Side-chain substitutions in a minibinder against an IS110 family transposase

The target was an IS110 family transposase from Gammaproteobacteria.

Target sequence: MEMVSNFAGIDVASRWLDICLNDGSVERIDNSFTAITEWVASLPQVTAIAMEATGRYHSLLASIAFQHGHTVYVLNPRAVYYYAVGIGRRQKSDKADAAVIRRYLCNEHDNLKPWKPATANQELIKMLTNHRASVVNVNST

Starting binder sequence: DDEEIQMEVMLKAQTFIEKRGVKDKDVKFDLFDKVMYLYQNIEDTDELFKEVDKVLEEFAKNN

Predicted structure:
Amino acid sequence: MEMVSNFAGIDVASRWLDICLNDGSVERIDNSFTAITEWVASLPQVTAIAMEATGRYHSLLASIAFQHGHTVYVLNPRAVYYYAVGIGRRQKSDKADAAVIRRYLCNEHDNLKPWKPATANQELIKMLTNHRASVVNVNST
Amino acid sequence: DDEEIQMEVMLKAQTFIEKRGVKDKDVKFDLFDKVMYLYQNIEDTDELFKEVDKVLEEFAKNN
Repeated sequence: MEMVSNFAGIDVASRWLDICLNDGSVERIDNSFTAITEWVASLPQVTAIAMEATGRYHSLLASIAFQHGHTVYVLNPRAVYYYAVGIGRRQKSDKADAAVIRRYLCNEHDNLKPWKPATANQELIKMLTNHRASVVNVNST
Repeated sequence: DDEEIQMEVMLKAQTFIEKRGVKDKDVKFDLFDKVMYLYQNIEDTDELFKEVDKVLEEFAKNN
């Protein structure tokens, strides 16, 4: 039986997102609404996506990924840092790279609580990502 | 908090798009890119919304 879960680790910066997927390679995209929306939409399947809490810089990715139906993890940077130390990775700062974040997610996802936006914000995010309000299928006439 | 400010900026931009009747995906995404850049880089809330209003005014001139 093959593992069916797809895992992404994201190194979030002010201008860039570095993305590590299952193949271990790192891809960089802009930390912008358009680049994030296009990347998230390109994922072929539901993906577990992890990032460290970075104030304002992770929240756009987290919101867009959640609204597209992916499982989002916003991680405590200190927990990831000490994980990296424990596996023998040298850290130049408190911030882990995308590959370490992905590896942490792969190993810990069963013990992690997925992130969700506040309930009031979920409807707005849905509207923005759908490009228009959907006409509901139920007979509302 | 930061999530509420993000949503307020996005809502302000979305309301402006709807008021103007803009349907073009690329035009909408360009506006969201601009206002989210401001959100990410301006910590002072009053200054942020001043700059967002300038972006919306420019958007209105072109759309």

All structures and changes in binding described here were computed, and none was measured.

Step 1. E3->H + M7->N, in binder helix 1, greatly reduced predicted binding. E3 had hydrogen-bonded to target N121 and the A118 backbone, while M7 lay against target N121, L124 and I125. The variant could not be placed reliably. Losing either the carboxylate or the nonpolar chain could have been responsible.

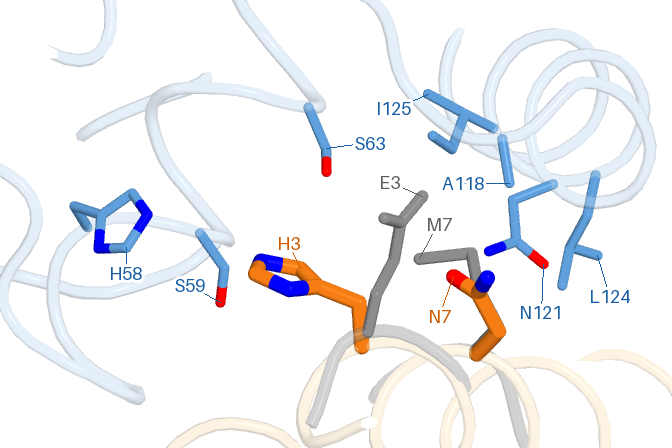
E3->H + M7->N overlaid on the earlier design's pose near target A118, N121, L124 and I125, with old side chains gray, new ones orange and target residues blue. In every panel, a dashed line is a polar contact in that particular model; some don't hold up in repeat predictions, and the text doesn't count them.

Step 2. D2->E + L48->D, in binder helices 1 and 3, ranked far worse than the incumbent, still the starting design. D2 had formed a salt bridge with target R56, which L48 only grazed. No dependable pose emerged. Since glutamate preserves the charge, a new charge at position 48 may have disturbed the fold, but neither substitution was isolated.

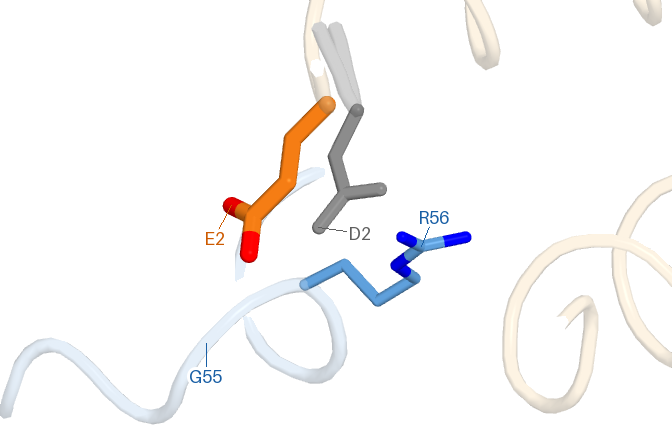
D2->E beside target G55 and R56.

Step 3. Y39->E, in binder helix 2, was computed to be strongly unfavorable. Glutamate kept the backbone hydrogen bond to target R56 but exchanged ring packing for a salt bridge. Binder D2 and I42 lost their bonds to R56, and Q6 its bond to target S59. The new charge may have competed for an arginine better served by an aromatic face.

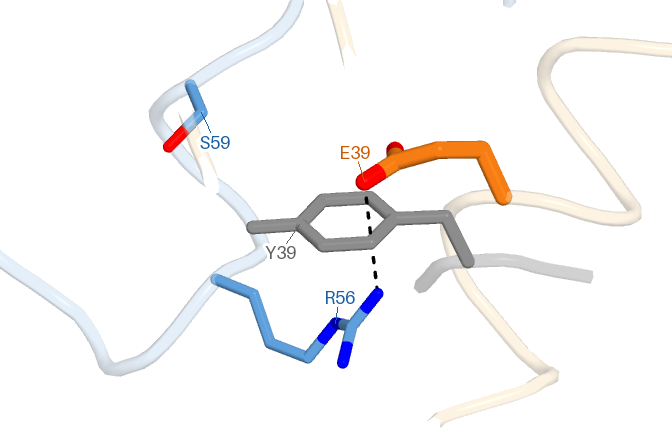
Y39->E beside target R56 and S59.

Step 4. With L11->M + F29->M, in binder helices 1 and 2, predicted binding was reduced. M11 lacked the steady contact L11 had made with target L124, while M29 still met target F33, T34 and T37. Neighboring helix 1 contacts shifted, with gains that evidently did not compensate. Flexible methionines may have fitted less firmly than the leucine and ring they replaced.

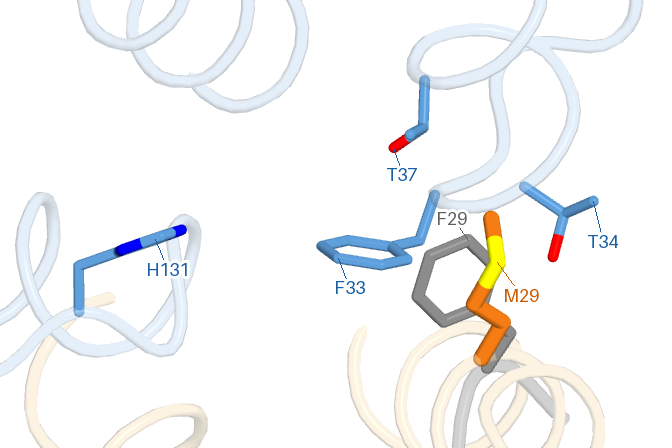
F29->M beside target F33, T34 and T37.

Step 5. E3->D + D33->L was predicted to be highly deleterious. D33, in binder helix 2, had hydrogen-bonded to target T34 and the backbone of F33 and T34, which a leucine side chain cannot do. The shorter D3 may also have fallen short of target A118 and N121. The modelled placement was too uncertain to distinguish these explanations.

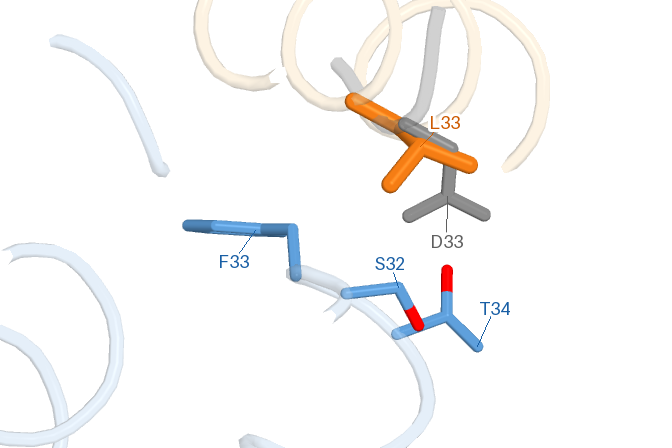
D33->L beside target S32, F33 and T34.

Step 6. D1->S + F32->Y improved predicted binding, and the variant became the incumbent. Neither residue at the binder's N-terminus touched the target steadily. In helix 2, Y32 retained the contact with target F33 but, in this model, not that with L128. The contacts did not explain the gain.

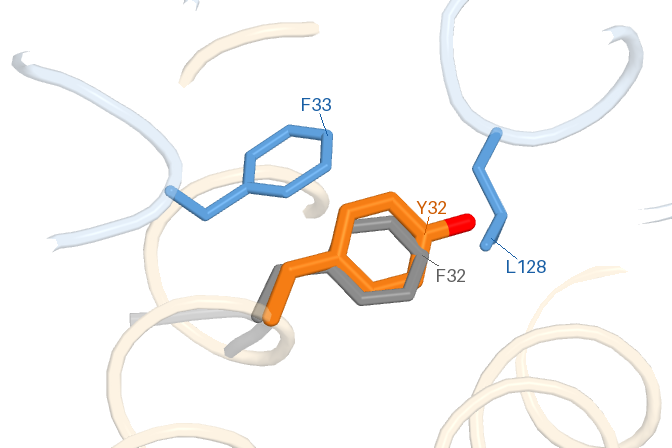
F32->Y beside target F33 and L128.

Step 7. E3->H + M36->F ranked far worse. Binder E3 had supplied hydrogen bonds to target A118 and N121, and M36, in helix 2, had rested on target L60. The new complex was not modelled with confidence. Histidine may have been a poor replacement for the carboxylate, or the rigid phenyl ring may have crowded L60.

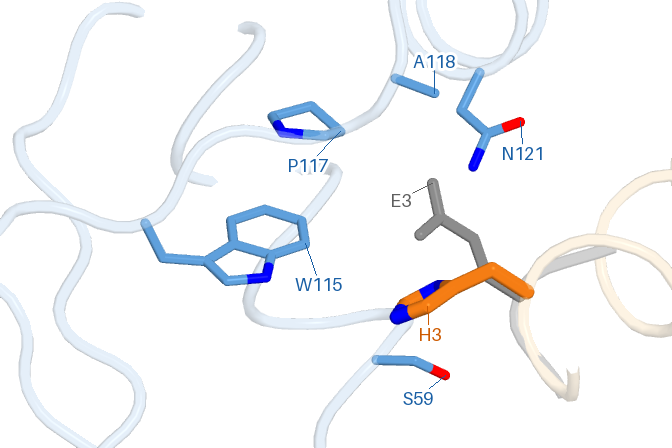
E3->H beside target P117, A118 and N121.

Step 8. M10->F, in binder helix 1, was computed to be unfavorable. The ring kept methionine's contacts with target F33 and L128 and added L60, while binder E3 gained contact with target P117. Wider contact thus brought no benefit, perhaps because the bulky ring strained the fit among these nonpolar residues.

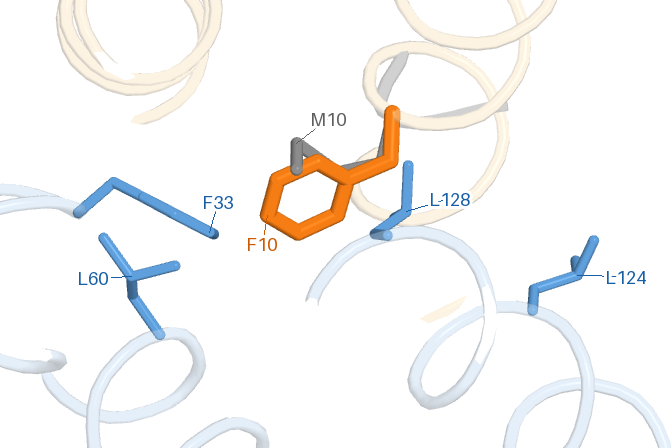
M10->F beside target F33, L60 and L128.

Step 9. Y39->F was predicted to be beneficial and was carried forward. The ring still lay against target R56, and the backbone hydrogen bond persisted. Binder M7 gained target A120, and M10 moved from target F33 toward L124 and I125. Together with step 3, this suggested that the ring was the useful feature and that its hydroxyl was a liability.

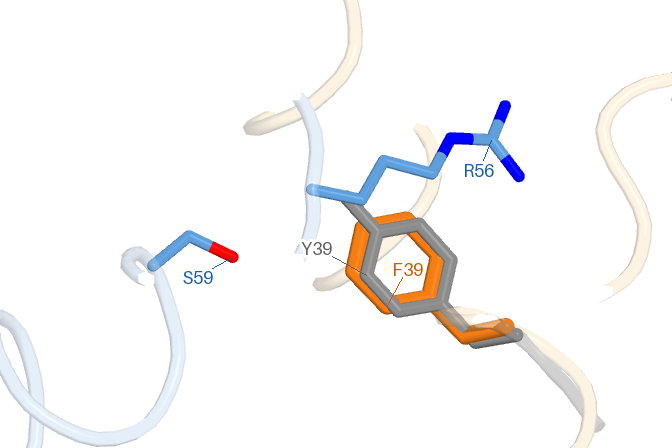
Y39->F beside target R56 and S59.

Step 10. M7->Y + M10->L improved predicted binding, giving a new incumbent. Y7 added target L124 to the A120 and N121 contacts of M7. L10 kept target L128 but gave up L124 and I125, and binder Q6 gained a hydrogen bond to the target L60 backbone. A broad ring beside a compact leucine may have seated helix 1 better, although their contributions could not be separated.

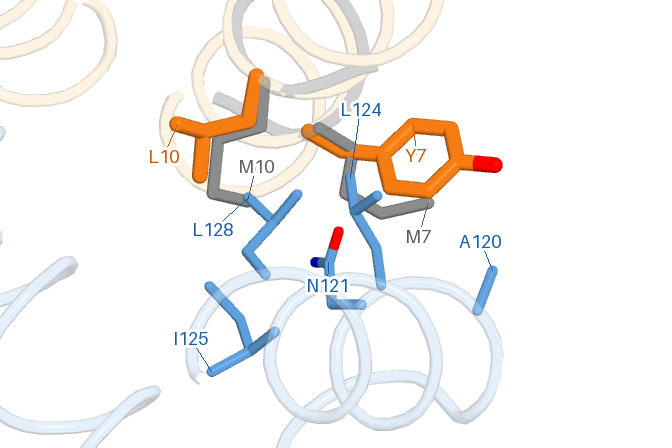
M7->Y + M10->L beside target A120, N121, L124 and L128.

Step 11. L11->M + F29->Y left predicted binding essentially unchanged, and the incumbent was retained. M11 touched target L124, as leucine had, and Y29 preserved the contacts with target F33, T34 and T37, although binder Q14 lost L124. The contrast with step 4 suggested that a ring at position 29 mattered, but the surrounding sequence also differed.

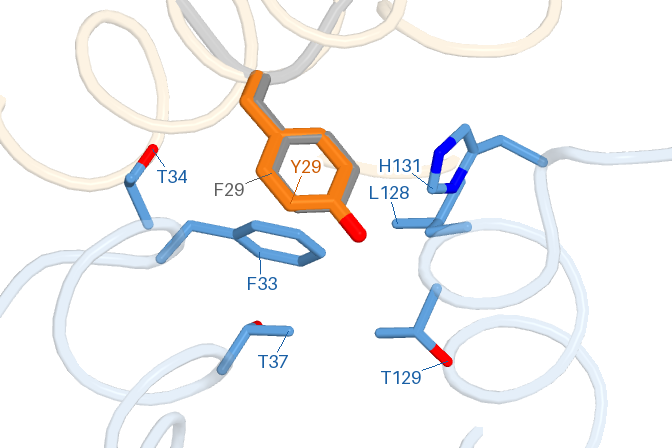
F29->Y beside target F33, T34 and T37.

Step 12. Q40->L, in binder helix 2, was predicted to be neutral and was not adopted. Leucine stayed against target Y57 and replaced a hydrogen bond to target N31 with simple packing. Binder E43 lost its backbone bond to target R56. Nonpolar contact apparently sufficed at position 40.

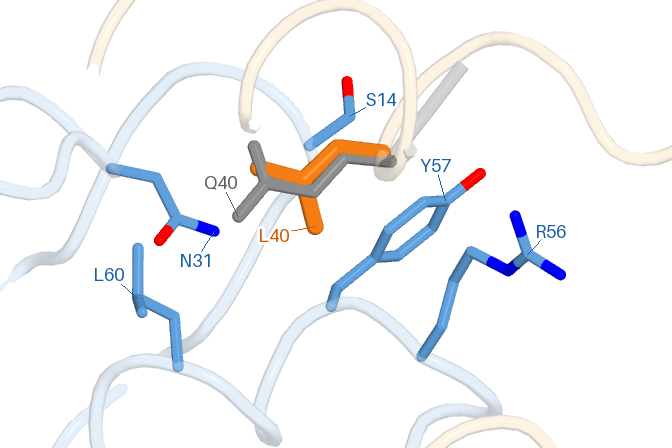
Q40->L beside target N31, R56 and Y57.

Step 13. Q6->D + F39->H sharply reduced predicted binding. Q6, in binder helix 1, had hydrogen-bonded to target S59, S63 and the L60 backbone, whereas the shorter aspartate reached only S59. H39 kept its contacts with target R56, but binder D2 and E43 lost their bonds to that arginine. Both the lost reach and the more polar ring were plausible causes.

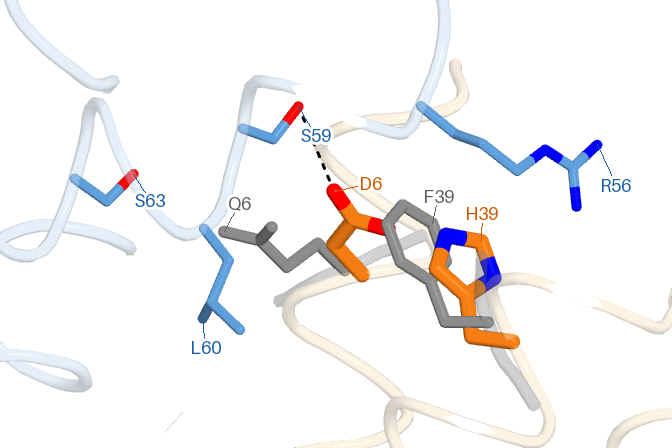
Q6->D + F39->H beside target R56, S59, L60 and S63.

Step 14. D33->S + Q40->L was computed to be very unfavorable. Binder D33 had bonded to target F33 and T34, and Q40 to target N31, but the variant had no trustworthy pose. Because Q40->L alone had been neutral in the same incumbent, the loss pointed to D33->S. Serine probably lacked the reach and charge to hold the backbone at the start of that target helix.

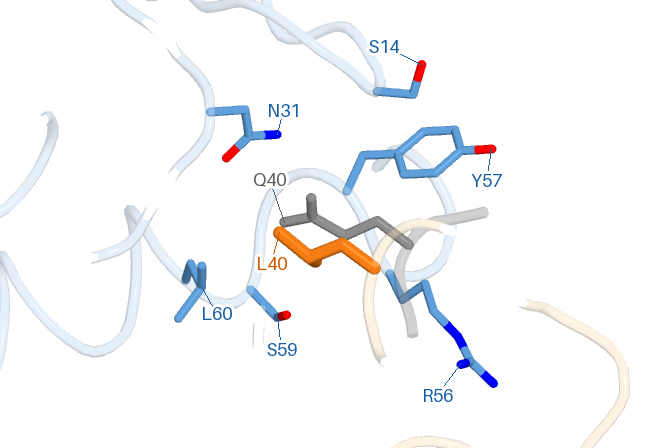
Q40->L beside target N31, R56 and Y57.

Step 15. Y7->M + Y32->I ranked far worse. M7 touched only target A120, losing the tyrosine's contacts with N121 and L124, while I32 still met target F33 and L128. The visible loss was at position 7, but methionine had served there earlier, so removing the ring at 32 may also have been costly.

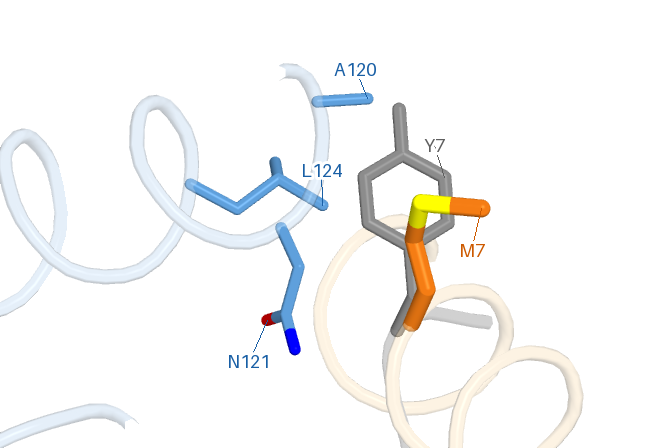
Y7->M beside target A120, N121 and L124.

Step 16. D2->E + F29->Q was predicted to be strongly deleterious. E2 preserved the salt bridge to target R56, although binder E43 lost its backbone bond to that residue. Q29 kept target F33 but lost T34 and T37. Loss of the broad ring was the likelier cause, though the longer acid could not be cleared.

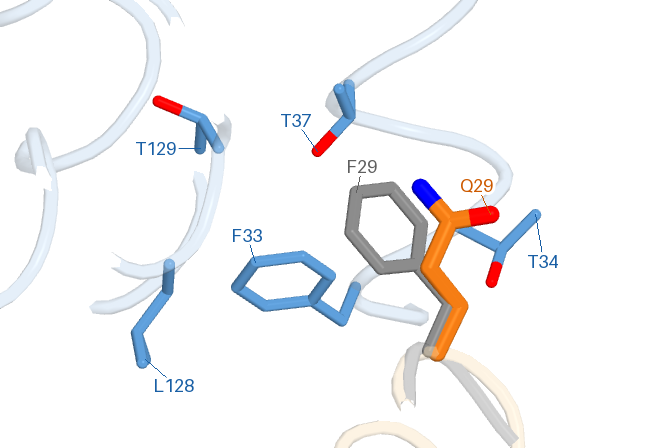
F29->Q beside target F33, T34 and T37.

The best design overall was the incumbent from step 10, carrying D1->S + M7->Y + M10->L + F32->Y + Y39->F. It ranked far better than the start, and its predicted interface was modelled with confidence.

Final binder sequence: SDEEIQYEVLLKAQTFIEKRGVKDKDVKFDLYDKVMYLFQNIEDTDELFKEVDKVLEEFAKNN

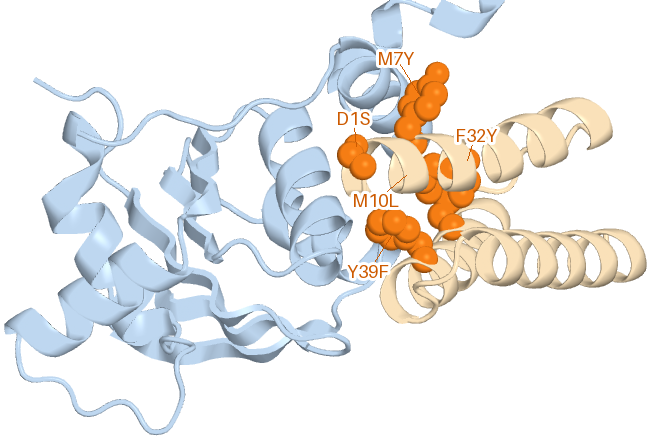
The final complex, with the target pale blue, the binder pale orange and side chains that differ from the start as orange spheres.

The predictions favored a binder that combined nonpolar packing with well-placed polar groups. Along helix 1, they favored tyrosine at 7 against target A120, N121 and L124, together with leucine at 10 against L128 and a nonpolar residue at 11 against L124. Along helix 2, they favored aromatic rings at 29 and 32 around target F33, and phenylalanine at 39 against R56. M36 covered target L60, and position 40 accepted glutamine or leucine.

Among the polar residues, the case was clearest for D33, bonded to target F33 and T34. The predictions also favored keeping D2 for target R56, E3 for A118 and N121, and Q6 for S59, L60 and S63, although these were only changed in pairs. They argued against an acid at 39, phenylalanine at 10, loss of the rings at 29 and 32, and shorter side chains at the hydrogen-bonding positions 3, 6 and 33.